Swapping antibody side chains against an MqsR family toxin

The antibody covers a surface made of a lysine-rich helix, nearby strands, and loops carrying phenylalanines and a proline. It belongs to a type II toxin-antitoxin system MqsR family toxin from Companilactobacillus, possibly just one domain of it. Every structure and change in binding described here is a computer prediction, not a laboratory observation.

Target: MANPNDIKKVIEAIKKKRFFWKLSHRSKNYQTLSILGLGEEAIFNIIYNDLSWRDYSSGPLLDDHIPPIPGNIWIFGLTISNQKCYLKFQDKPSGIIMWISIHKQEYPLYLPYK

Starting antibody Fv: VH: QVQLVQSGAEVKKPGSSVKVSCKASGGSFSVFTFSWVRQAPGQGLEWMGSITPIFGTANYAQKFQGRVTITADESTSTAYMELSSLRSEDTAVYYCARADSPDSDHWGQGTLVTVSS VL: DIQMTQSPSSVSASVGDRVTITCRASQGFDKDFNWYQQKPGKAPKLLIYAVSNLQSGVPSRFSGSGSGTDFTLTISSLQPEDFATYYCQQYFDYWTFGQGTKVEIK

Backbone model:
């Protein structure tokens, strides 16, 4: 479990790399965009503006592939348009921030600092 | 304006190590990802690895795993690449590079490392 | 690992010629793809980013296209200052460069 200072650093880093944010082409992500009535850029702008360190759930984690794809995984919970969402990104060695998951929470997400 | 200035050329013997520095100026340092790329004479560009200084952890290309160490010093805004167990085929120009956005990258001037027996 | 294969390895052409350089990836990635220009003794210079977008200050005679695993750099009318080596690059997970294409002016 990361300490608050490390979480703040992660958020600073990914926001400075806003132009490297990409959304994984998973059906659950696009279903969430459709339900919320938001495009990819709109939901990214909301995350950029609203994500804070207290939204942290878990990380750093290794990817669950065998072998793991390089880059730390971080998980956050954020309410977007009155929907509790599950946010997961991977900080790729290339500098890409890959948002693997942006979708509605299917189960309660533990937020240790809230 | 962001600038990456690298350390000077080096001549090394086989079996030794070299450590190349890359000093960043004119902007944020710790949040951006720095990559190291080398180019042997007459050859193409080869990615060696990268680091995002704020966390101090590096990622390495499989070919260099075990021989390369990439580090960063936030207090001096300097990234480092150290290559050990040098061989003649390690003779190359070594570049540091940083992309701030898809349309904005910065490259150091390159550091020639010559490994001769 | 993603491998990038450029073709041709070199080309000798006259001023005004159309030059086409292709790059094939061993597996697909989105638009995380650049073209670089490198002149002797200089660091690589970003020419085209995200497949088809010209970097600021790059002449309109340069264009990029492609999708999936096949990408193309085109110089519509070669100029003397276009003598250089051109590299494709993917940056989806990490960086991979093509082996380069040397363009020589006759």
């Amino acid at each position: 479990m990361a300490n608050p200072n490390d979480i703040k650093k992660v958020i600073e880093a990914i926001k400075k790399k806003r132009f490297f944010w990409k959304l994984s082409h998973r059906s659950k992500n696009y279903q969430t965009l459709s339900i919320l009535g938001l495009g990819e850029e709109a939901i990214f702008n909301i995350i950029y503006n609203d994500l804070s360190w207290r939204d942290y759930s878990s990380g750093p984690l290794l990817d669950d592939h065998i072998p793991p794809i390089p880059g730390n995984i971080w998980i956050f919970g954020l309410t977007i348009s009155n929907q509790k969402c599950y946010l997961k990104f991977q900080d790729k060695p290339s500098g890409i921030i890959m948002w693997i998951s942006i979708h509605k929470q299917e189960y309660p997400l533990y937020l240790p600092y809230k | 304006q962001v600038q990456l200035v690298q350390s000077g050329a080096e001549v090394k013997k086989p079996g030794s190590s070299v450590k190349v520095s890359c000093k960043a100026s004119g902007g944020s340092f710790s949040v951006f990802t720095f990559s190291w790329v080398r180019q042997a004479p007459g050859q193409g560009l080869e990615w060696m690895g990268s680091i995002t200084p704020i966390f101090g952890t590096a990622n390495y290309a499989q070919k260099f795993q075990g021989r390369v160490t990439i580090t960063a010093d936030e207090s001096t805004s300097t990234a480092y690449m150290e290559l050990s167990s040098l061989r003649s085929e390690d003779t190359a120009v070594y570049y540091c590079a940083r992309a701030d956005s898809p349309d904005s990258d910065h490259w150091g001037q390159g550091t020639l490392v010559t490994v001769s027996s | 690992d993603i491998q990038m294969t450029q073709s041709p390895s070199s080309v000798s052409a006259s001023v005004g010629d159309r030059v086409t350089i292709t790059c094939r990836a061993s597996q697909g990635f989105d638009k995380d793809f650049n073209w670089y220009q490198q002149k002797p003794g200089k660091a690589p210079k970003l020419l085209i980013y995200a497949v088809s977008n010209l970097q600021s200050g790059v002449p309109s005679r340069f264009s990029g296209s492609g999708s999936g695993t096949d990408f193309t750099l085109t110089i519509s009318s070669l100029q003397p200052e276009d003598f250089a080596t051109y590299y494709c690059q993917q940056y989806f997970d990490y960086w991979t460069f093509g082996q380069g294409t040397k363009v020589e002016i006759k």

HC and LC mark the antibody's heavy and light chains, each numbered sequentially, and residues without either label are the target's. Each mutant is made from, and compared with, the best design so far.

1. What happens on swapping LC tyrosine 91 to arginine? This CDR-L3 residue rests against Ile96 and hydrogen-bonds to Ser94 through its backbone. Result: The mutant ranks about the same and is set aside. Arginine loses Ile96 but keeps the backbone bond, which suggests the ring is dispensable here.

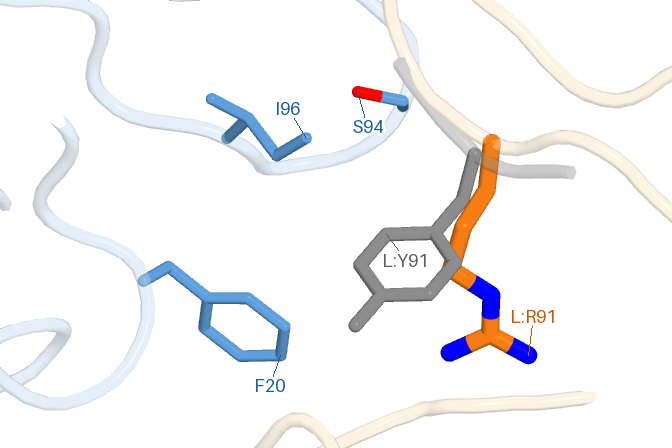
LC tyrosine 91 to arginine near Phe20, Ser94 and Ile96, with the old side chain gray, the new one orange and target residues blue. Throughout, dashed lines are the polar contacts of just the one model drawn; a bond that most other predictions lack is treated as absent in the text.

2. How does HC phenylalanine 55 to leucine fare? The CDR-H2 ring touches Val10 in the target's helix. Result: It ranks better, and the swap is kept. Leucine reaches Lys9 and Ala13 as well as Val10, so a branched aliphatic side chain may fit this helix face more snugly than a flat ring.

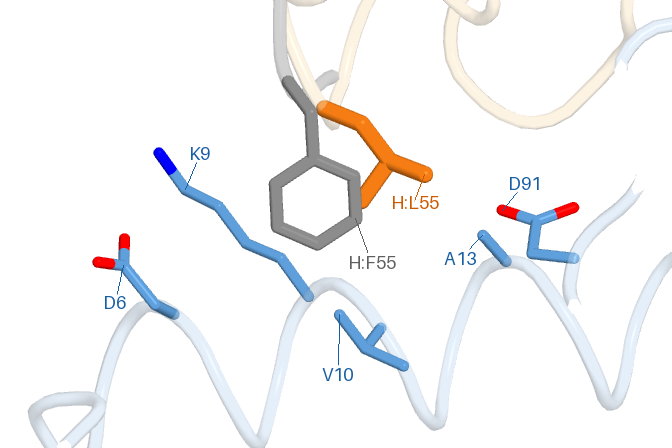
HC phenylalanine 55 to leucine, with Lys9, Val10 and Ala13.

3. What comes of HC valine 31 to proline? In CDR-H1, the valine lies against Glu12, Ala13 and Lys16. Result: This mutant ranks better and becomes the best design so far. Proline touches the same residues, so the contacts leave the gain unexplained, though it may steady the loop.

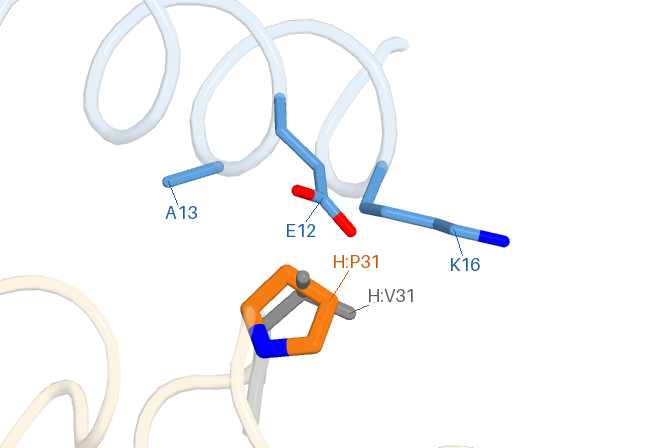
HC valine 31 to proline, with Glu12, Ala13 and Lys16.

4. What about HC proline 31 to alanine, LC phenylalanine 92 to histidine and LC tyrosine 94 to valine together? The proline meets Glu12, Ala13 and Lys16. In CDR-L3, the phenylalanine touches Met98 and bonds to Ser94 through its backbone, while the tyrosine only grazes Pro93 and Ser94. Result: The combination ranks better, and all three swaps carry forward. Valine settles against Pro93, alanine retains only Lys16, and HC Phe32 gains contact with that lysine. Histidine makes just glancing contacts. Closer packing at Pro93 may help, but no single swap can be credited.

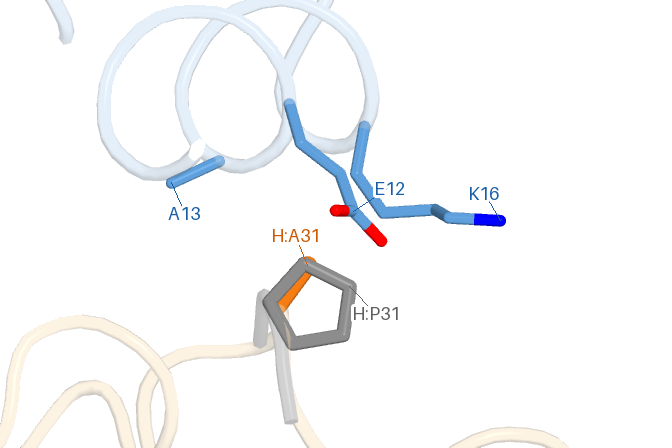
HC proline 31 to alanine, with Glu12, Ala13 and Lys16.

5. What does HC leucine 55 to phenylalanine do in this setting? The leucine spans Lys9, Val10 and Ala13. Result: The mutant ranks worse, so leucine stays. The ring trades Lys9 for Asp91, and HC Ile54 loses Glu12. Despite gains elsewhere, including a hydrogen bond from HC Ser28 to Lys16, leucine again appears the closer fit to the helix.

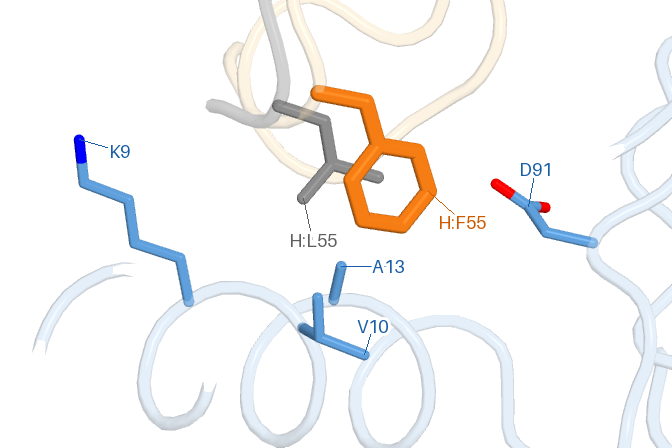
HC leucine 55 to phenylalanine, with Lys9, Val10, Ala13 and Asp91.

6. How does HC aspartate 100 to valine compare? This CDR-H3 residue only brushes Phe19 and Phe20. Result: It ranks worse and is dropped. Valine is just as distant from those rings, so contacts do not explain the loss. Aspartate's charge or its effect on loop shape may matter.

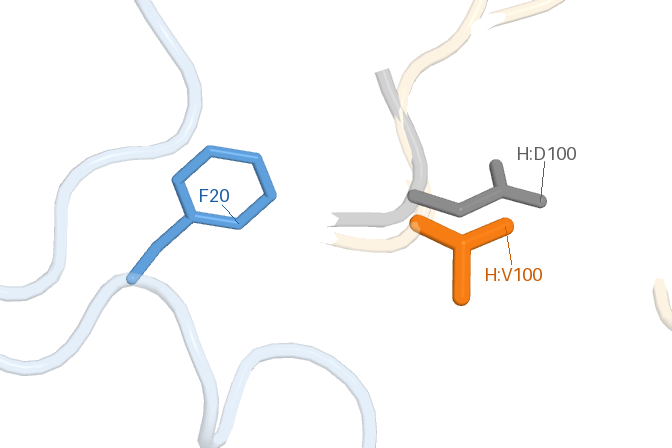
HC aspartate 100 to valine, beside Phe20.

7. What follows from LC aspartate 32 to methionine? The CDR-L1 aspartate lies against Lys22 and forms a salt bridge with it. Result: The ranking holds level, and aspartate remains. Methionine touches Lys22 and Ile96, and LC His92 reaches Met98, but the salt bridge goes, as does the one from LC Asp30. Added nonpolar contact plausibly offsets the lost charge pairing.

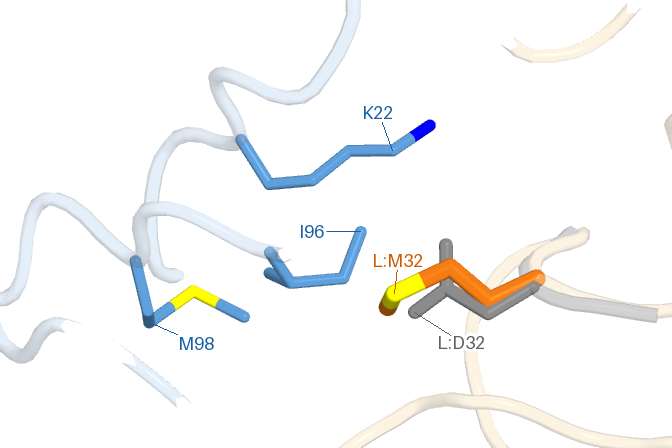
LC aspartate 32 to methionine, with Lys22, Ile96 and Met98.

8. What is the effect of HC serine 28 to tyrosine? This CDR-H1 serine makes only faint contact with Lys16. Result: The mutant ranks about the same and is not adopted. Tyrosine hydrogen-bonds to Glu12 and leans on Lys16, while HC Ala31 gains Ala13. Such contacts at the rim may be too exposed to water to add much.

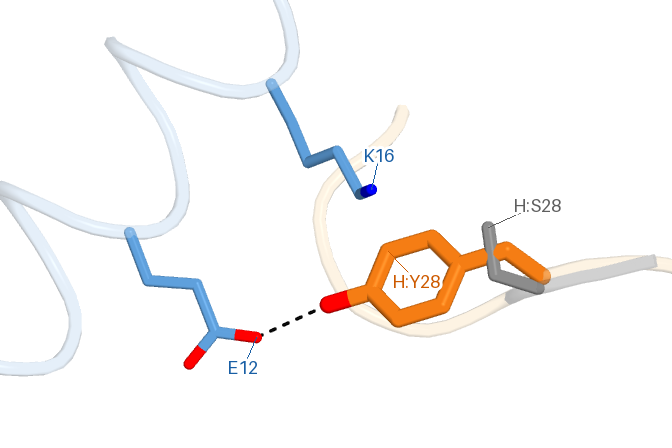
HC serine 28 to tyrosine, with Glu12 and Lys16.

9. How does HC aspartate 100 to glutamate turn out? The aspartate sits at the fringe of Phe19 and Phe20. Result: There is no real change in rank, so aspartate stays. Glutamate also skims the rings, and HC Thr52 gains a hydrogen bond to Lys17. Since valine does worse, a negative charge, or at least a polar group, seems to suit this position.

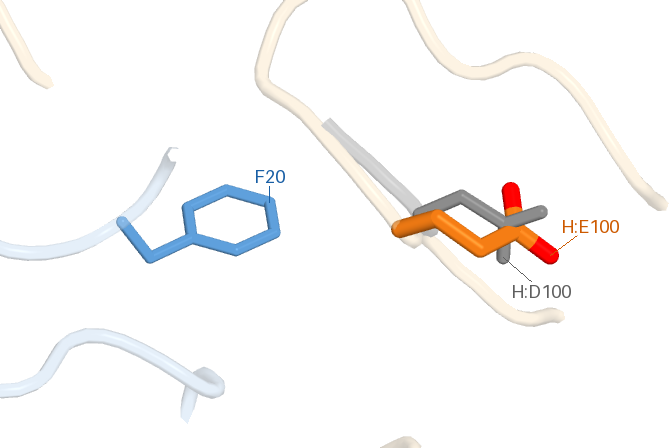
HC aspartate 100 to glutamate, beside Phe20.

10. What happens with HC proline 102 to valine, LC tyrosine 91 to phenylalanine and LC histidine 92 to phenylalanine? The CDR-H3 proline rests on Phe19 and Phe20. The tyrosine touches Phe20 and Ile96 and bonds to Ser94 through its backbone, while the histidine grazes Lys92, Ser94, Ile96 and Met98. Result: The set ranks far worse and is discarded. HC Val102 misses Phe19 and LC Phe91 misses Phe20, although LC Phe92 meets Met98. Thinner coverage of the aromatic pair is a possible cause, but the swaps cannot be separated.

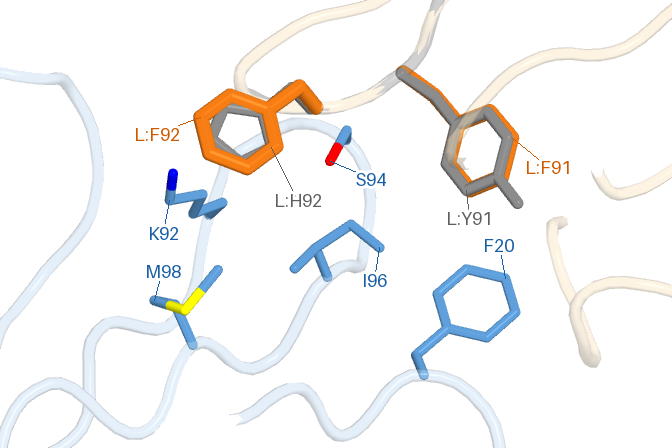
LC tyrosine 91 and histidine 92, each to phenylalanine, with Phe20, Ser94, Ile96 and Met98.

11. What comes of LC valine 94 to isoleucine? The valine sits against Pro93. Result: The two rank about equally, and valine is retained. Isoleucine makes the same contact, so its extra carbon apparently finds nothing useful to cover.

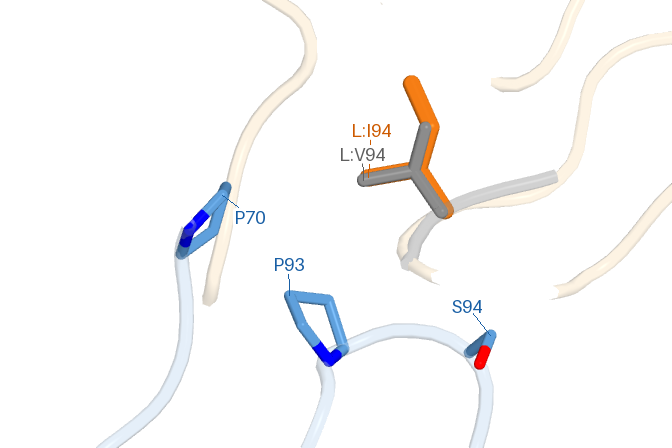
LC valine 94 to isoleucine, with Pro70, Pro93 and Ser94.

12. How does LC aspartate 93 to arginine fare? This CDR-L3 residue forms a salt bridge with Lys92, and its backbone hydrogen-bonds to Ser94. Result: The mutant ranks far worse, leaving aspartate in place. Arginine touches Ile69 instead, and the salt bridge and backbone bonding vanish. A positive charge facing Lys92 probably repels it and disturbs the pairing of the loops.

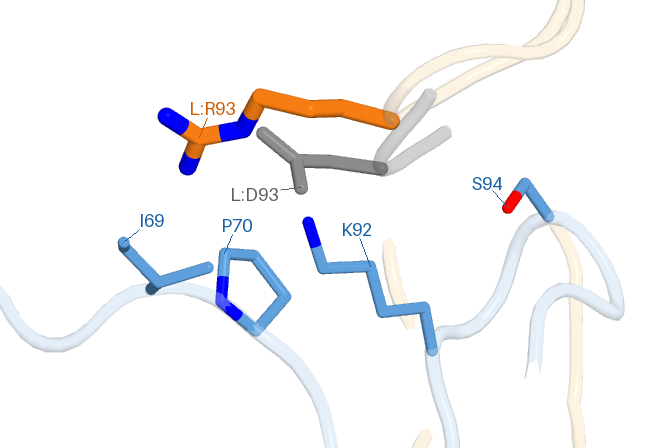
LC aspartate 93 to arginine, with Ile69, Lys92 and Ser94.

13. What about combining HC serine 28 to glycine, HC aspartate 100 to asparagine and HC proline 102 to phenylalanine? The serine brushes Lys16, the aspartate skims Phe19 and Phe20, and the proline lies firmly against both rings. Result: Together they rank worse, and none is kept. Glycine has no lasting contact, asparagine only grazes Phe20, and the new phenylalanine hardly reaches Phe19, which HC Ser101 also loses. CDR-H3 seems to loosen its hold on the rings, though no one swap can be blamed.

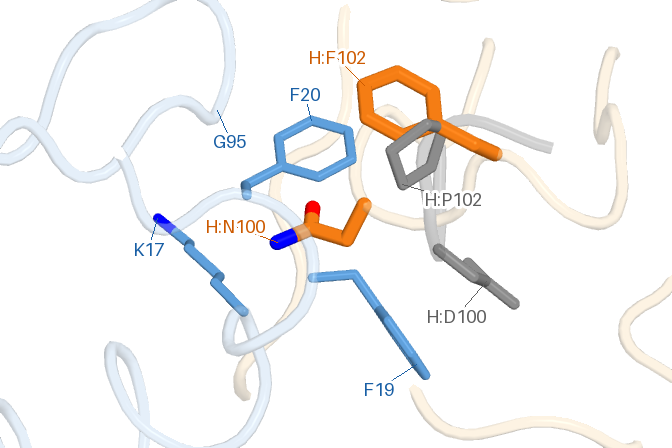
HC proline 102 to phenylalanine and aspartate 100 to asparagine, with Lys17, Phe19 and Phe20.

14. What does HC serine 50 to phenylalanine do? The CDR-H2 serine hydrogen-bonds to the backbone of Pro93. Result: It ranks far worse and is rejected. The ring touches Pro93 but cannot make that bond, while HC Thr33 loses Gly95 and HC Ile54 loses Glu12. The bulk likely crowds a tight spot and shifts neighboring residues.

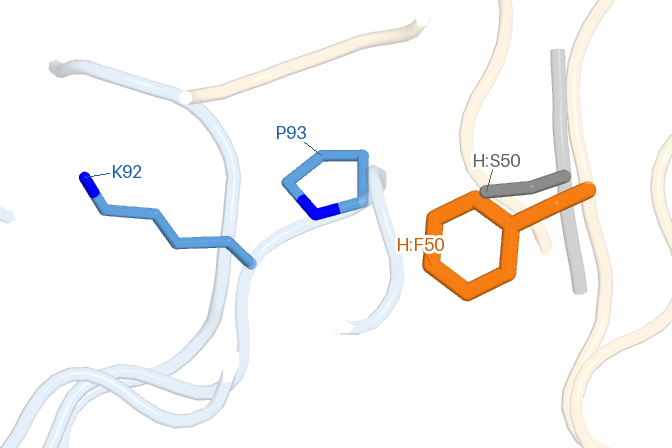
HC serine 50 to phenylalanine, with Lys92 and Pro93.

15. What follows from HC alanine 31 to asparagine, HC isoleucine 54 to tyrosine and LC lysine 31 to glutamine? The alanine touches Lys16, the CDR-H2 isoleucine meets Lys9 and Glu12, and the CDR-L1 lysine just brushes Lys22. Result: This mutant ranks far worse and goes no further. Asparagine adds Ala13, tyrosine covers Lys9, Val10 and Ala13 and hydrogen-bonds to Asp91, and glutamine stays peripheral. However, HC Phe32 loses Lys16, HC Leu55 loses Lys9, and LC Asp30 loses its salt bridge to Lys22. Larger side chains along the helix may displace their neighbors, but individual effects are unresolved.

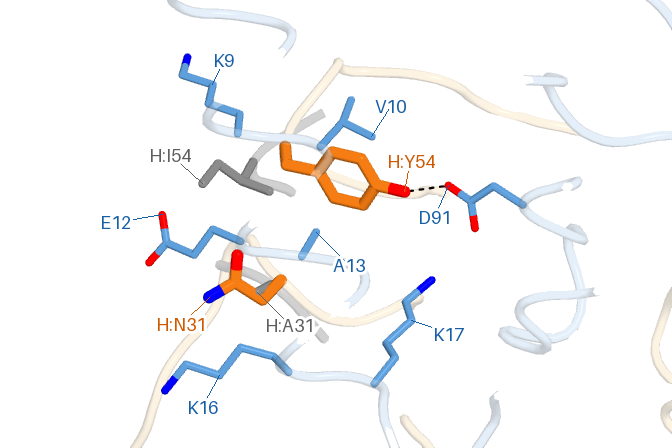
HC isoleucine 54 to tyrosine and alanine 31 to asparagine, with Lys9, Ala13, Lys16 and Asp91.

16. How does HC threonine 33 to tyrosine compare? In CDR-H1, the threonine hydrogen-bonds to Lys17 and touches Gly95. Result: The mutant ranks worse, so threonine stays. Tyrosine lies along Pro93, Ser94 and Gly95 and bonds to the backbone there. It gives up Lys17, which HC Thr52 picks up, and HC Ile54 loses Glu12. The new contacts may not repay the strain of fitting a ring.

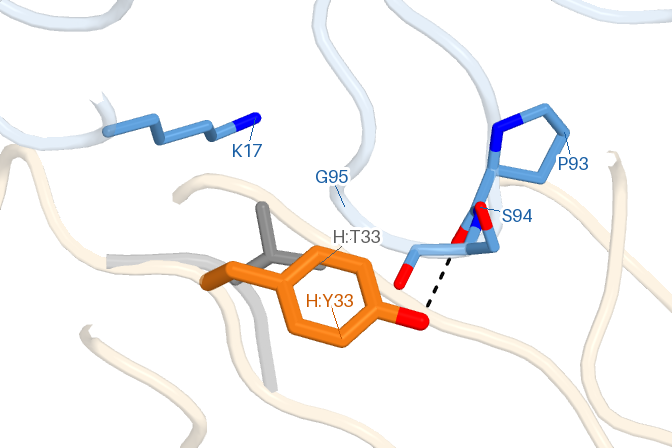
HC threonine 33 to tyrosine, with Lys17, Pro93, Ser94 and Gly95.

The best design overall is mutant 4, which ranks far better than the start and has a confidently predicted interface. It carries HC valine 31 to alanine, HC phenylalanine 55 to leucine, LC phenylalanine 92 to histidine and LC tyrosine 94 to valine.

Final design: VH: QVQLVQSGAEVKKPGSSVKVSCKASGGSFSAFTFSWVRQAPGQGLEWMGSITPILGTANYAQKFQGRVTITADESTSTAYMELSSLRSEDTAVYYCARADSPDSDHWGQGTLVTVSS VL: DIQMTQSPSSVSASVGDRVTITCRASQGFDKDFNWYQQKPGKAPKLLIYAVSNLQSGVPSRFSGSGSGTDFTLTISSLQPEDFATYYCQQYHDVWTFGQGTKVEIK

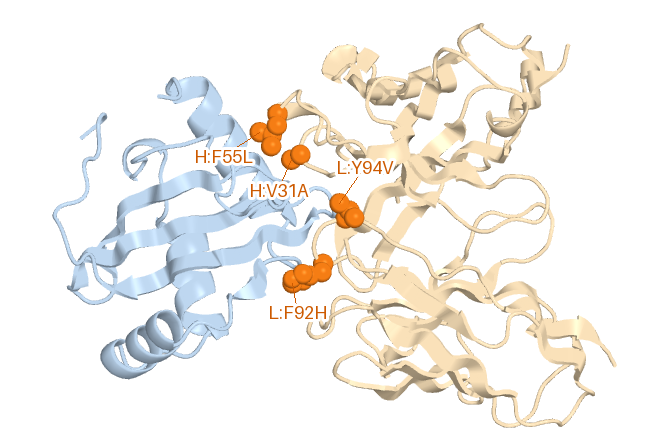
The final complex, with the target pale blue, the antibody pale orange and side chains that differ from the start as orange spheres.

So what does this target want from a binder? Around its Lys92 to Gly95 stretch, the predictions favor an acidic LC Asp93 facing Lys92, backbone hydrogen bonds from CDR-L3 to Ser94, a small polar HC Ser50, and valine or isoleucine at LC 94 against Pro93. Along the helix they favor leucine at HC 55, a compact residue at HC 31 and HC Thr33 bonded to Lys17. In CDR-H3 they favor an acid at HC 100 and, on evidence from combined swaps only, proline at HC 102 against Phe19 and Phe20.

HC 28, LC 32 and LC 91 each tolerate a very different side chain with no predicted gain. The swaps to avoid are a positive charge at LC 93, valine at HC 100, and aromatic rings at HC 33, 50 or 55, even where those rings make new contacts.